A nanobody against molybdopterin synthase, edit by edit

We start with a nanobody that lays its CDR3 along a strand of the target, while CDR1 and CDR2 meet the neighboring helix. The target is the catalytic subunit of molybdopterin synthase from Coprothermobacter.

Target: MPTMEDTNMGSFIVFQGKVRNHSENGEVQAIEYSAYEELALSQLRKIVQETEEKYSVTVYAAHRIGRLNVGETALVVATLSSHRQEGFLATMEIIDRIKKEVPIWKKEILTDGRAVWL

Starting nanobody: QVQLQESGGGLVQPGSSLRLSCAASGFTFSSSPMHWVRQAPGKGPEWVSSITAEGSFINYATSVKGRFSISRDNPSKTLYLQMNSLRPEDSAVYYCAADEYVGNMLVIRPFAYRGQGTQVTVSS

Predicted structure:
């Protein structure tokens, strides 16, 4: 996890995407994340590097793979920037692009025993 | 121990070409994605290109796309960067870099490993 070590930077933003206890499908026990890992990592790196160039920010991004229980963190995005505006914009853009472009699949495991692909 | 050694830099005129090489040892090269990064004086590091372990997926920074070509030769544990149509703004120290493996997580962070670098200077 990055820290704010550059005194020229005035913004450090951390987003954590966590597994919630409910969804539109019911009460959630766990989410199982799967990926084509080589392609997913390549796409995640592309998104991060393009965003760093666009906003002049430094980015750390991590997404877990496998089964996550309620309350566990699936995604962390952290941005370090001179000012807060480009930090928030970059953080929002990375999250949106990860969800749209990175081949990570989610299966909700419900407390009633059903499994629902998302 | 991971060791990366860049070579092939030099002083050239605008429009010229250079081919950089990176010799790797101390890790399983054929299982590692590899990267090129450059750093100009007084600036932060700039990512240039990445290639997956098998070479199936390749990405470039917008500033070099169409001019630079990354490749690798897994049997010889060597990474390459073919740089064509060089411009003064391409002047930098070029480093090859490898990621650190992190099981069950897809992680992008500043470089875990890089070499000493090779200087590329493009000037008239």
């Amino acid at each position: 996890m990055p820290t704010m070590e550059d005194t020229n930077m005035g913004s450090f933003i951390v987003f954590q995407g966590k597994v919630r206890n409910h969804s539109e499908n019911g009460e959630v026990q766990a989410i199982e994340y799967s990926a084509y890992e080589e392609l997913a990592l390549s796409q995640l790196r592309k998104i991060v590097q393009e965003t760093e160039e666009k906003y002049s920010v430094t980015v750390y991004a991590a997404h877990r793979i496998g089964r996550l229980n309620v309350g566990e963190t699936a995604l962390v995005v952290a941005t370090l920037s001179s000012h807060r505006q480009e930090g928030f914009l970059a953080t929002m853009e990375i999250i949106d692009r990860i969800k749209k472009e990175v081949p990570i699949w989610k299966k909700e495991i419900l407390t009633d025993g059903r499994a629902v692909w998302l | 121990q991971v060791q990366l050694q860049e070579s092939g830099g030099g002083l050239v005129q605008p429009g010229s070409s250079l081919r950089l090489s990176c010799a790797a040892s101390g890790f399983t090269f054929s299982s590692s994605p590899m990267h090129w990064v450059r750093q100009a004086p007084g600036k932060g590091p700039e990512w240039v290109s990445s290639i997956t372990a098998e070479g199936s997926f390749i990405n470039y920074a917008t500033s070099v796309k169409g001019r630079f070509s990354i490749s690798r030769d897994n049997p010889s544990k060597t990474l390459y960067l073919q740089m064509n149509s060089l411009r003064p703004e391409d002047s930098a120290v070029y480093y090859c870099a490898a990621d650190e493996y992190v099981g069950n997580m897809l992680v992008i962070r500043p470089f875990a490993y890089r070499g000493q670098g090779t200087q590329v200077t493009v000037s008239s």

All structures, and all verdicts on binding, are computed rather than measured. Numbering runs sequentially along each chain, not by an antibody scheme.

Binder N104, L106 and I108 pair backbone to backbone with target I65, H63 and A61. On the helix, binder T52 hydrogen-bonds to target E38, and binder D99 forms a salt bridge with target R45. Each round edits the best design so far, which we call the parent sequence.

Round one is P33D, at a CDR1 proline resting against target L41. The variant is predicted to perform on par with the parent sequence, which we keep. Aspartate only grazes L41, and binder E54 loses its backbone bond to target E38, apparently at little cost.

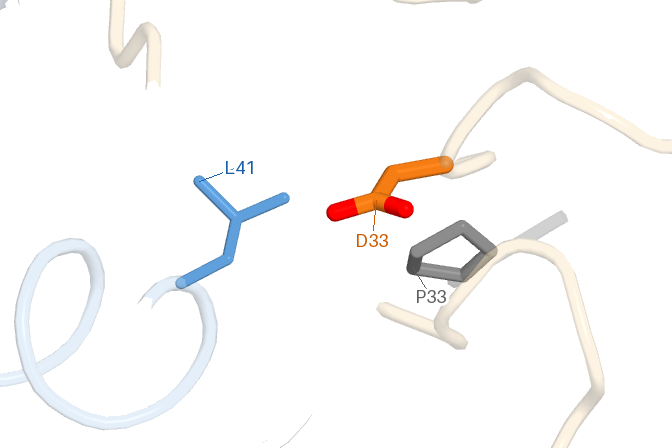
P33D beside target L41, with the old side chain gray, the new one orange and target residues blue. Here and below, any dashes link polar atoms that lie close in one sampled model; only those that persist from model to model count as bonds in the text.

Round two, L106N, replaces a leucine nestled among target E37, L41, I65 and I104. The modelled interaction loses strength. No reliable placement emerges, but a polar amide probably suits this largely hydrophobic pocket poorly.

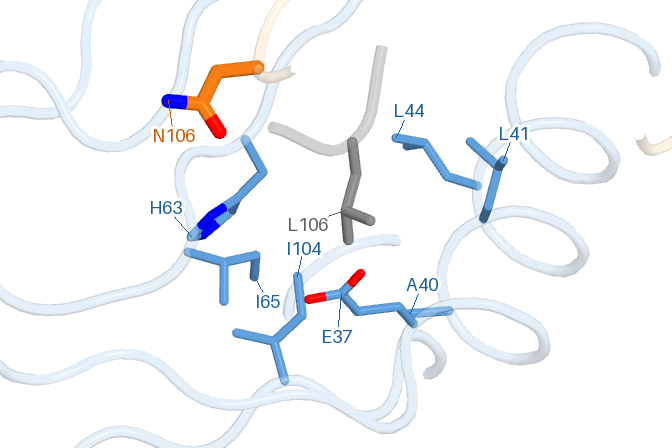
L106N laid onto the parent's pose, among target E37, L41, I65 and I104.

Round three is M105V+I108A. The methionine leans on target R64, and the isoleucine on target L41, L44, R45 and V48. We expect reduced affinity. Both edits shrink nonpolar side chains, but the pose is uncertain and we cannot separate their effects.

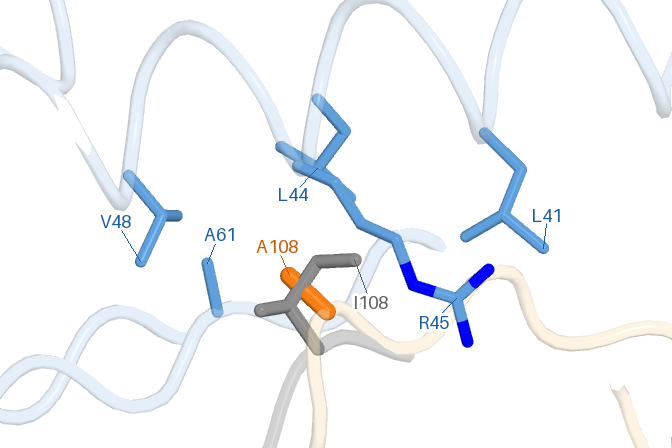
I108A with target L41, L44, R45 and V48.

Round four, E54S, changes a CDR2 glutamate whose backbone bonds to target E38, with the two acids close together. The variant is predicted to perform better and becomes the parent sequence. Serine keeps the backbone bond and adds its own hydrogen bond to E38, likely turning repulsion into attraction.

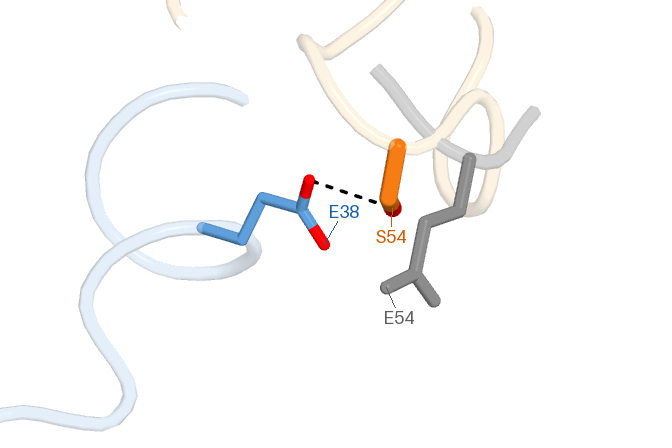
E54S beside target E38.

Next door, round five makes A53N, where alanine just brushes target E38. The computed interaction keeps its strength, and alanine stays. Asparagine hardly engages E38 either, which may explain the indifference.

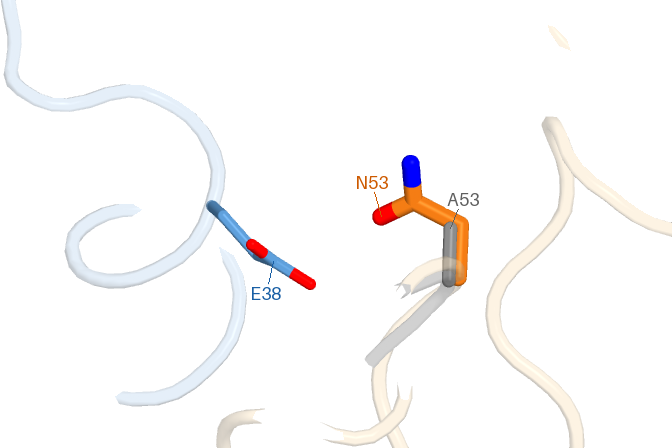
A53N beside target E38.

Round six, D99A+N104Y, edits the CDR3 residues that salt-bridge to target R45 and pair with target I65. Predicted affinity falls sharply, and no dependable pose is found. Removing the arginine's charge partner is a plausible cause, though the bulky tyrosine may contribute.

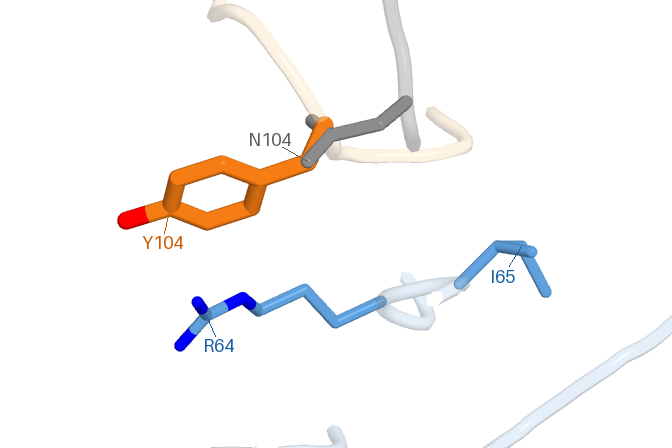
N104Y with target R64 and I65.

Round seven is G103P+I108A, both in CDR3. The glycine has no lasting target contact, while the isoleucine now lies against target L44, R45 and V48. The variant is predicted to perform far better, and both edits enter the parent sequence. Alanine retains those contacts and the backbone pairing. Binder R109 gains a backbone hydrogen bond to target R45, and binder M105 reaches target A62. Proline makes no stable contact but may stiffen the loop, while alanine may let it settle closer. Neither earns the credit alone, especially as I108A was also part of round three.

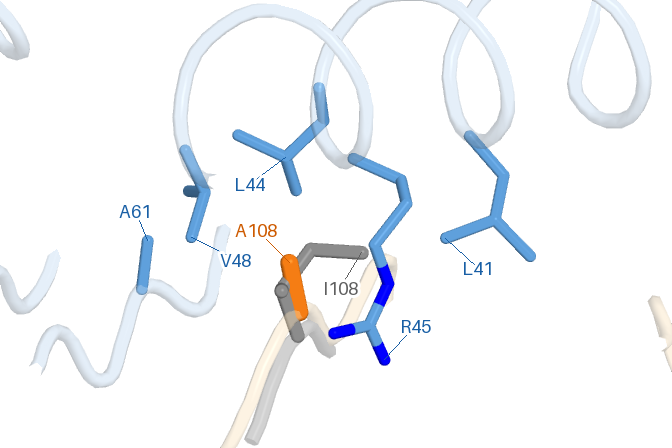
I108A with target L44, R45, V48 and A61.

Round eight, F111Q, replaces a CDR3 ring lying against target R45. The modelled interaction weakens greatly. Glutamine finds no lasting contact, and hydrogen bonds vanish from binder R109 to target R45 and from framework W47 to target Q49. The ring probably helps hold the arginine in place.

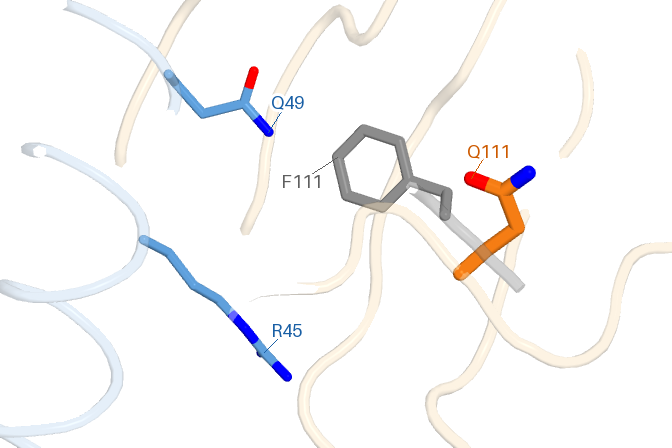
F111Q with target R45 and Q49.

Round nine is F57R+A108L. The CDR2 phenylalanine covers target Y36, E38 and L39, and the alanine faces target L44, R45 and V48. Expected affinity is much lower. Without a trustworthy pose, lost aromatic packing and crowding at 108 are both only guesses.

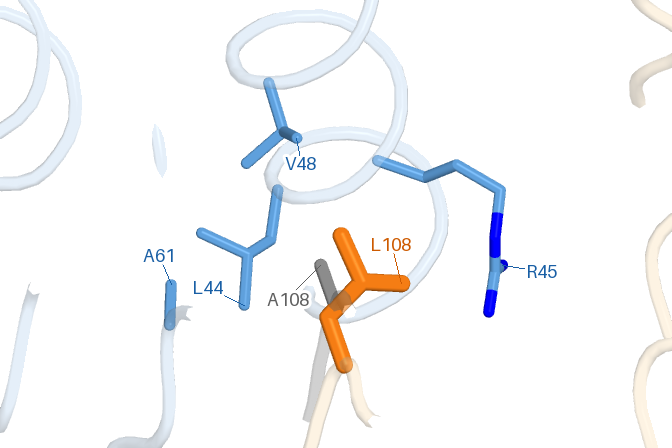
A108L with target L44, R45, V48 and A61.

Round ten, F57I, changes only that ring over target Y36, E38 and L39. The variant is predicted to perform far worse. Isoleucine touches target L39 and S42, while binder T52 and N59 lose their hydrogen bonds to target E38 and S42. Hydrophobicity alone seems insufficient without the broad, flat ring.

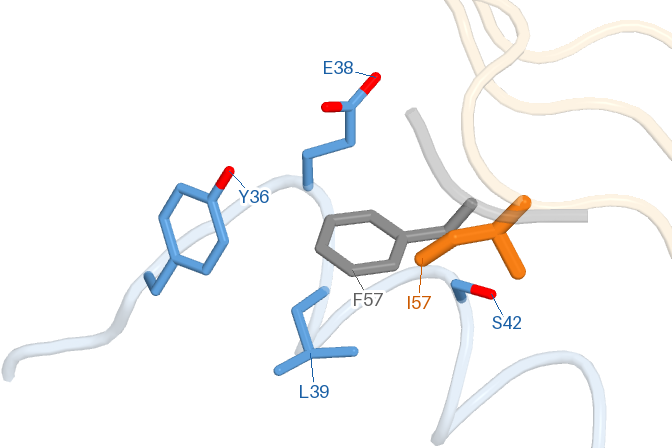
F57I with target Y36, E38, L39 and S42.

Round eleven is V107I+P110L, in CDR3. The valine skims the target's helix and strand, including Y60, and the proline sits against target T58. The computed interaction loses strength. Residue 107 now contacts Y60 and makes a backbone bond to target R45, but leucine leaves T58, and hydrogen bonds to target E38 and Q49 disappear. Perhaps proline was maintaining the loop's shape.

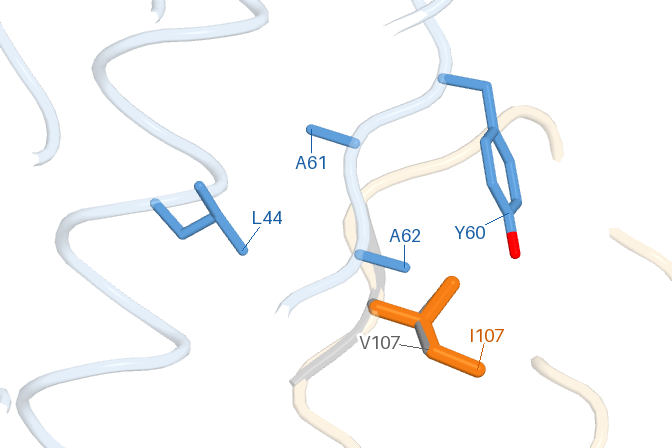
V107I with target L44, Y60, A61 and A62.

Round twelve, T52N+N104L, alters residues that hydrogen-bond to target E38 and I65. Predicted affinity drops steeply. Both bonds survive, but binder F57 slips off target Y36 and E38, and binder N59 loses its bond to target S42. The longer asparagine may disturb CDR2, though we cannot exclude the leucine.

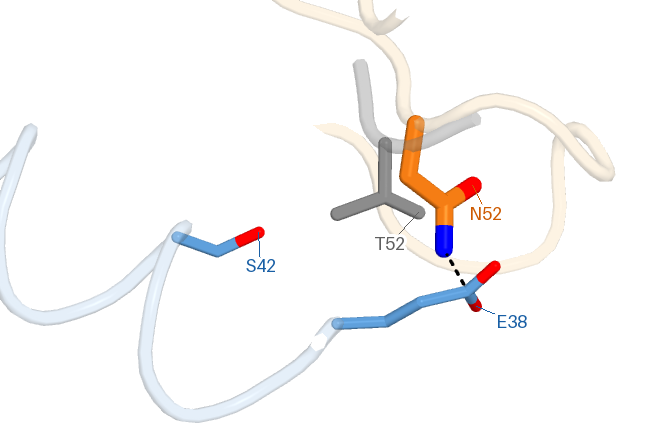
T52N with target E38 and S42.

Round thirteen is N104D+A108M, at residues paired with target I65 and A61, the alanine also touching target L44, R45 and V48. The variant is predicted to perform far worse. Those contacts persist, but binder T52 and R109 lose their bonds to target E38 and R45. Added bulk or added charge could be shifting the fit.

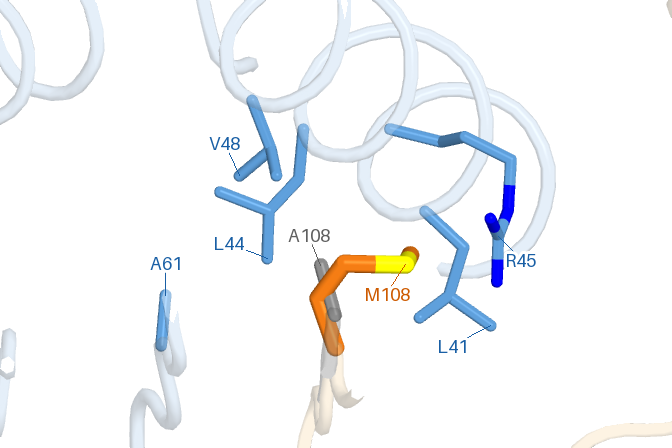
A108M with target L44, R45, V48 and A61.

Round fourteen, M105E, replaces a side chain lying along target A62 and R64. The modelled interaction holds its strength, and the parent sequence stands. Glutamate leaves A62 and touches R64 without forming a salt bridge, so a nearby opposite charge seems no guarantee of gain.

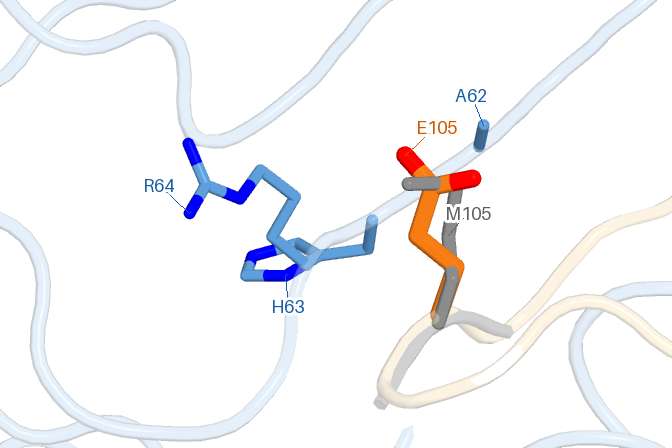
M105E with target A62, H63 and R64.

Round fifteen makes V107I alone, at the valine skimming target Y60 and its surroundings. The prediction is affinity-neutral, so valine stays. Isoleucine touches just as lightly, which points to P110L, or the combination, as the trouble in round eleven.

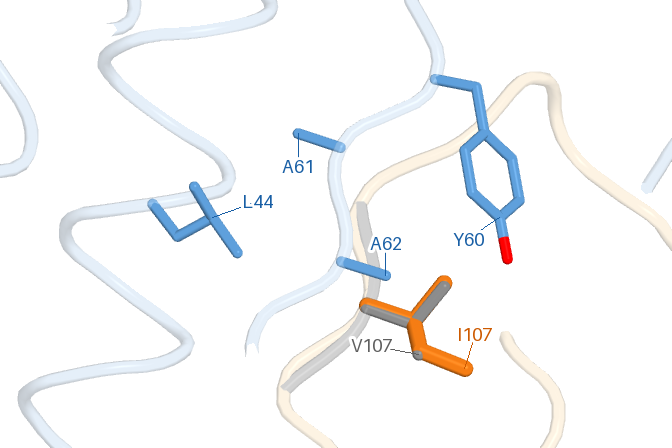
V107I with target L44, Y60, A61 and A62.

Round sixteen is S54R+R109N. The serine hydrogen-bonds to target E38, while the arginine rests on target Y60 and makes a backbone bond to target R45. The variant is predicted to perform worse. Binder R54 gains a salt bridge with E38 and N109 still meets Y60, but target R45 loses both the backbone bond and its contact with binder F111. Those losses may outweigh the new charge pair.

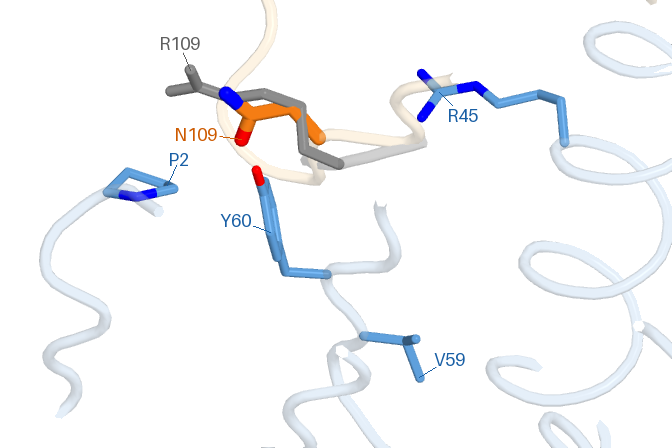
R109N with target R45, V59 and Y60.

Round seventeen, T52S, trims a methyl from the threonine that touches and hydrogen-bonds to target E38. The computed interaction gains greatly in strength, and we keep the edit. Serine makes the same contacts, while binder W47 loses its bond to target Q49, so the contacts do not explain the gain.

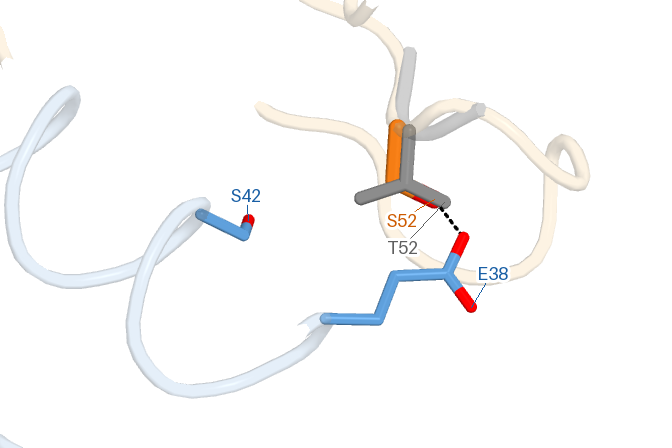
T52S with target E38 and S42.

The top-ranked design is therefore T52S+E54S+G103P+I108A, predicted to bind far better than the start.

Its sequence: QVQLQESGGGLVQPGSSLRLSCAASGFTFSSSPMHWVRQAPGKGPEWVSSISASGSFINYATSVKGRFSISRDNPSKTLYLQMNSLRPEDSAVYYCAADEYVPNMLVARPFAYRGQGTQVTVSS

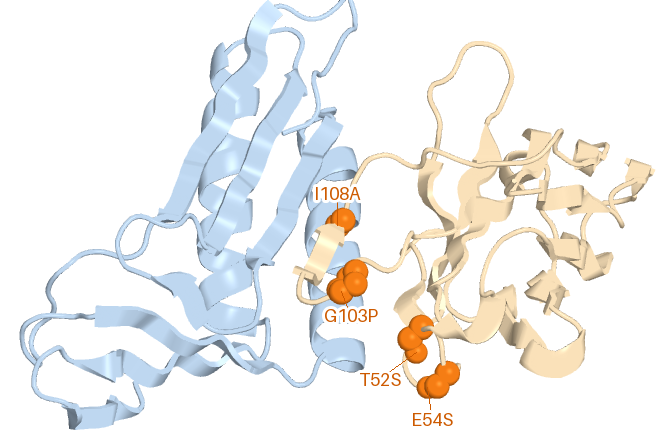
The final complex, with the target pale blue, the binder pale orange and side chains that differ from the start as orange spheres.

So what does this target want? Around target E38, the predictions favor small hydroxyl side chains at binder 52 and 54, and phenylalanine at binder 57 over target Y36 and L39. Along the strand, they favor a backbone-paired CDR3 with hydrophobic L106 in its pocket, P103 together with A108, and probably P110. Around target R45, they favor the ring of binder F111 and probably the charge of D99.

Binder positions 33, 53, 105 and 107 each tolerate the single edit tried. The predictions argue against an acid at 54, a polar residue at 106, losing the ring at 57 or 111 and, on the evidence of paired edits only, bulk at 108.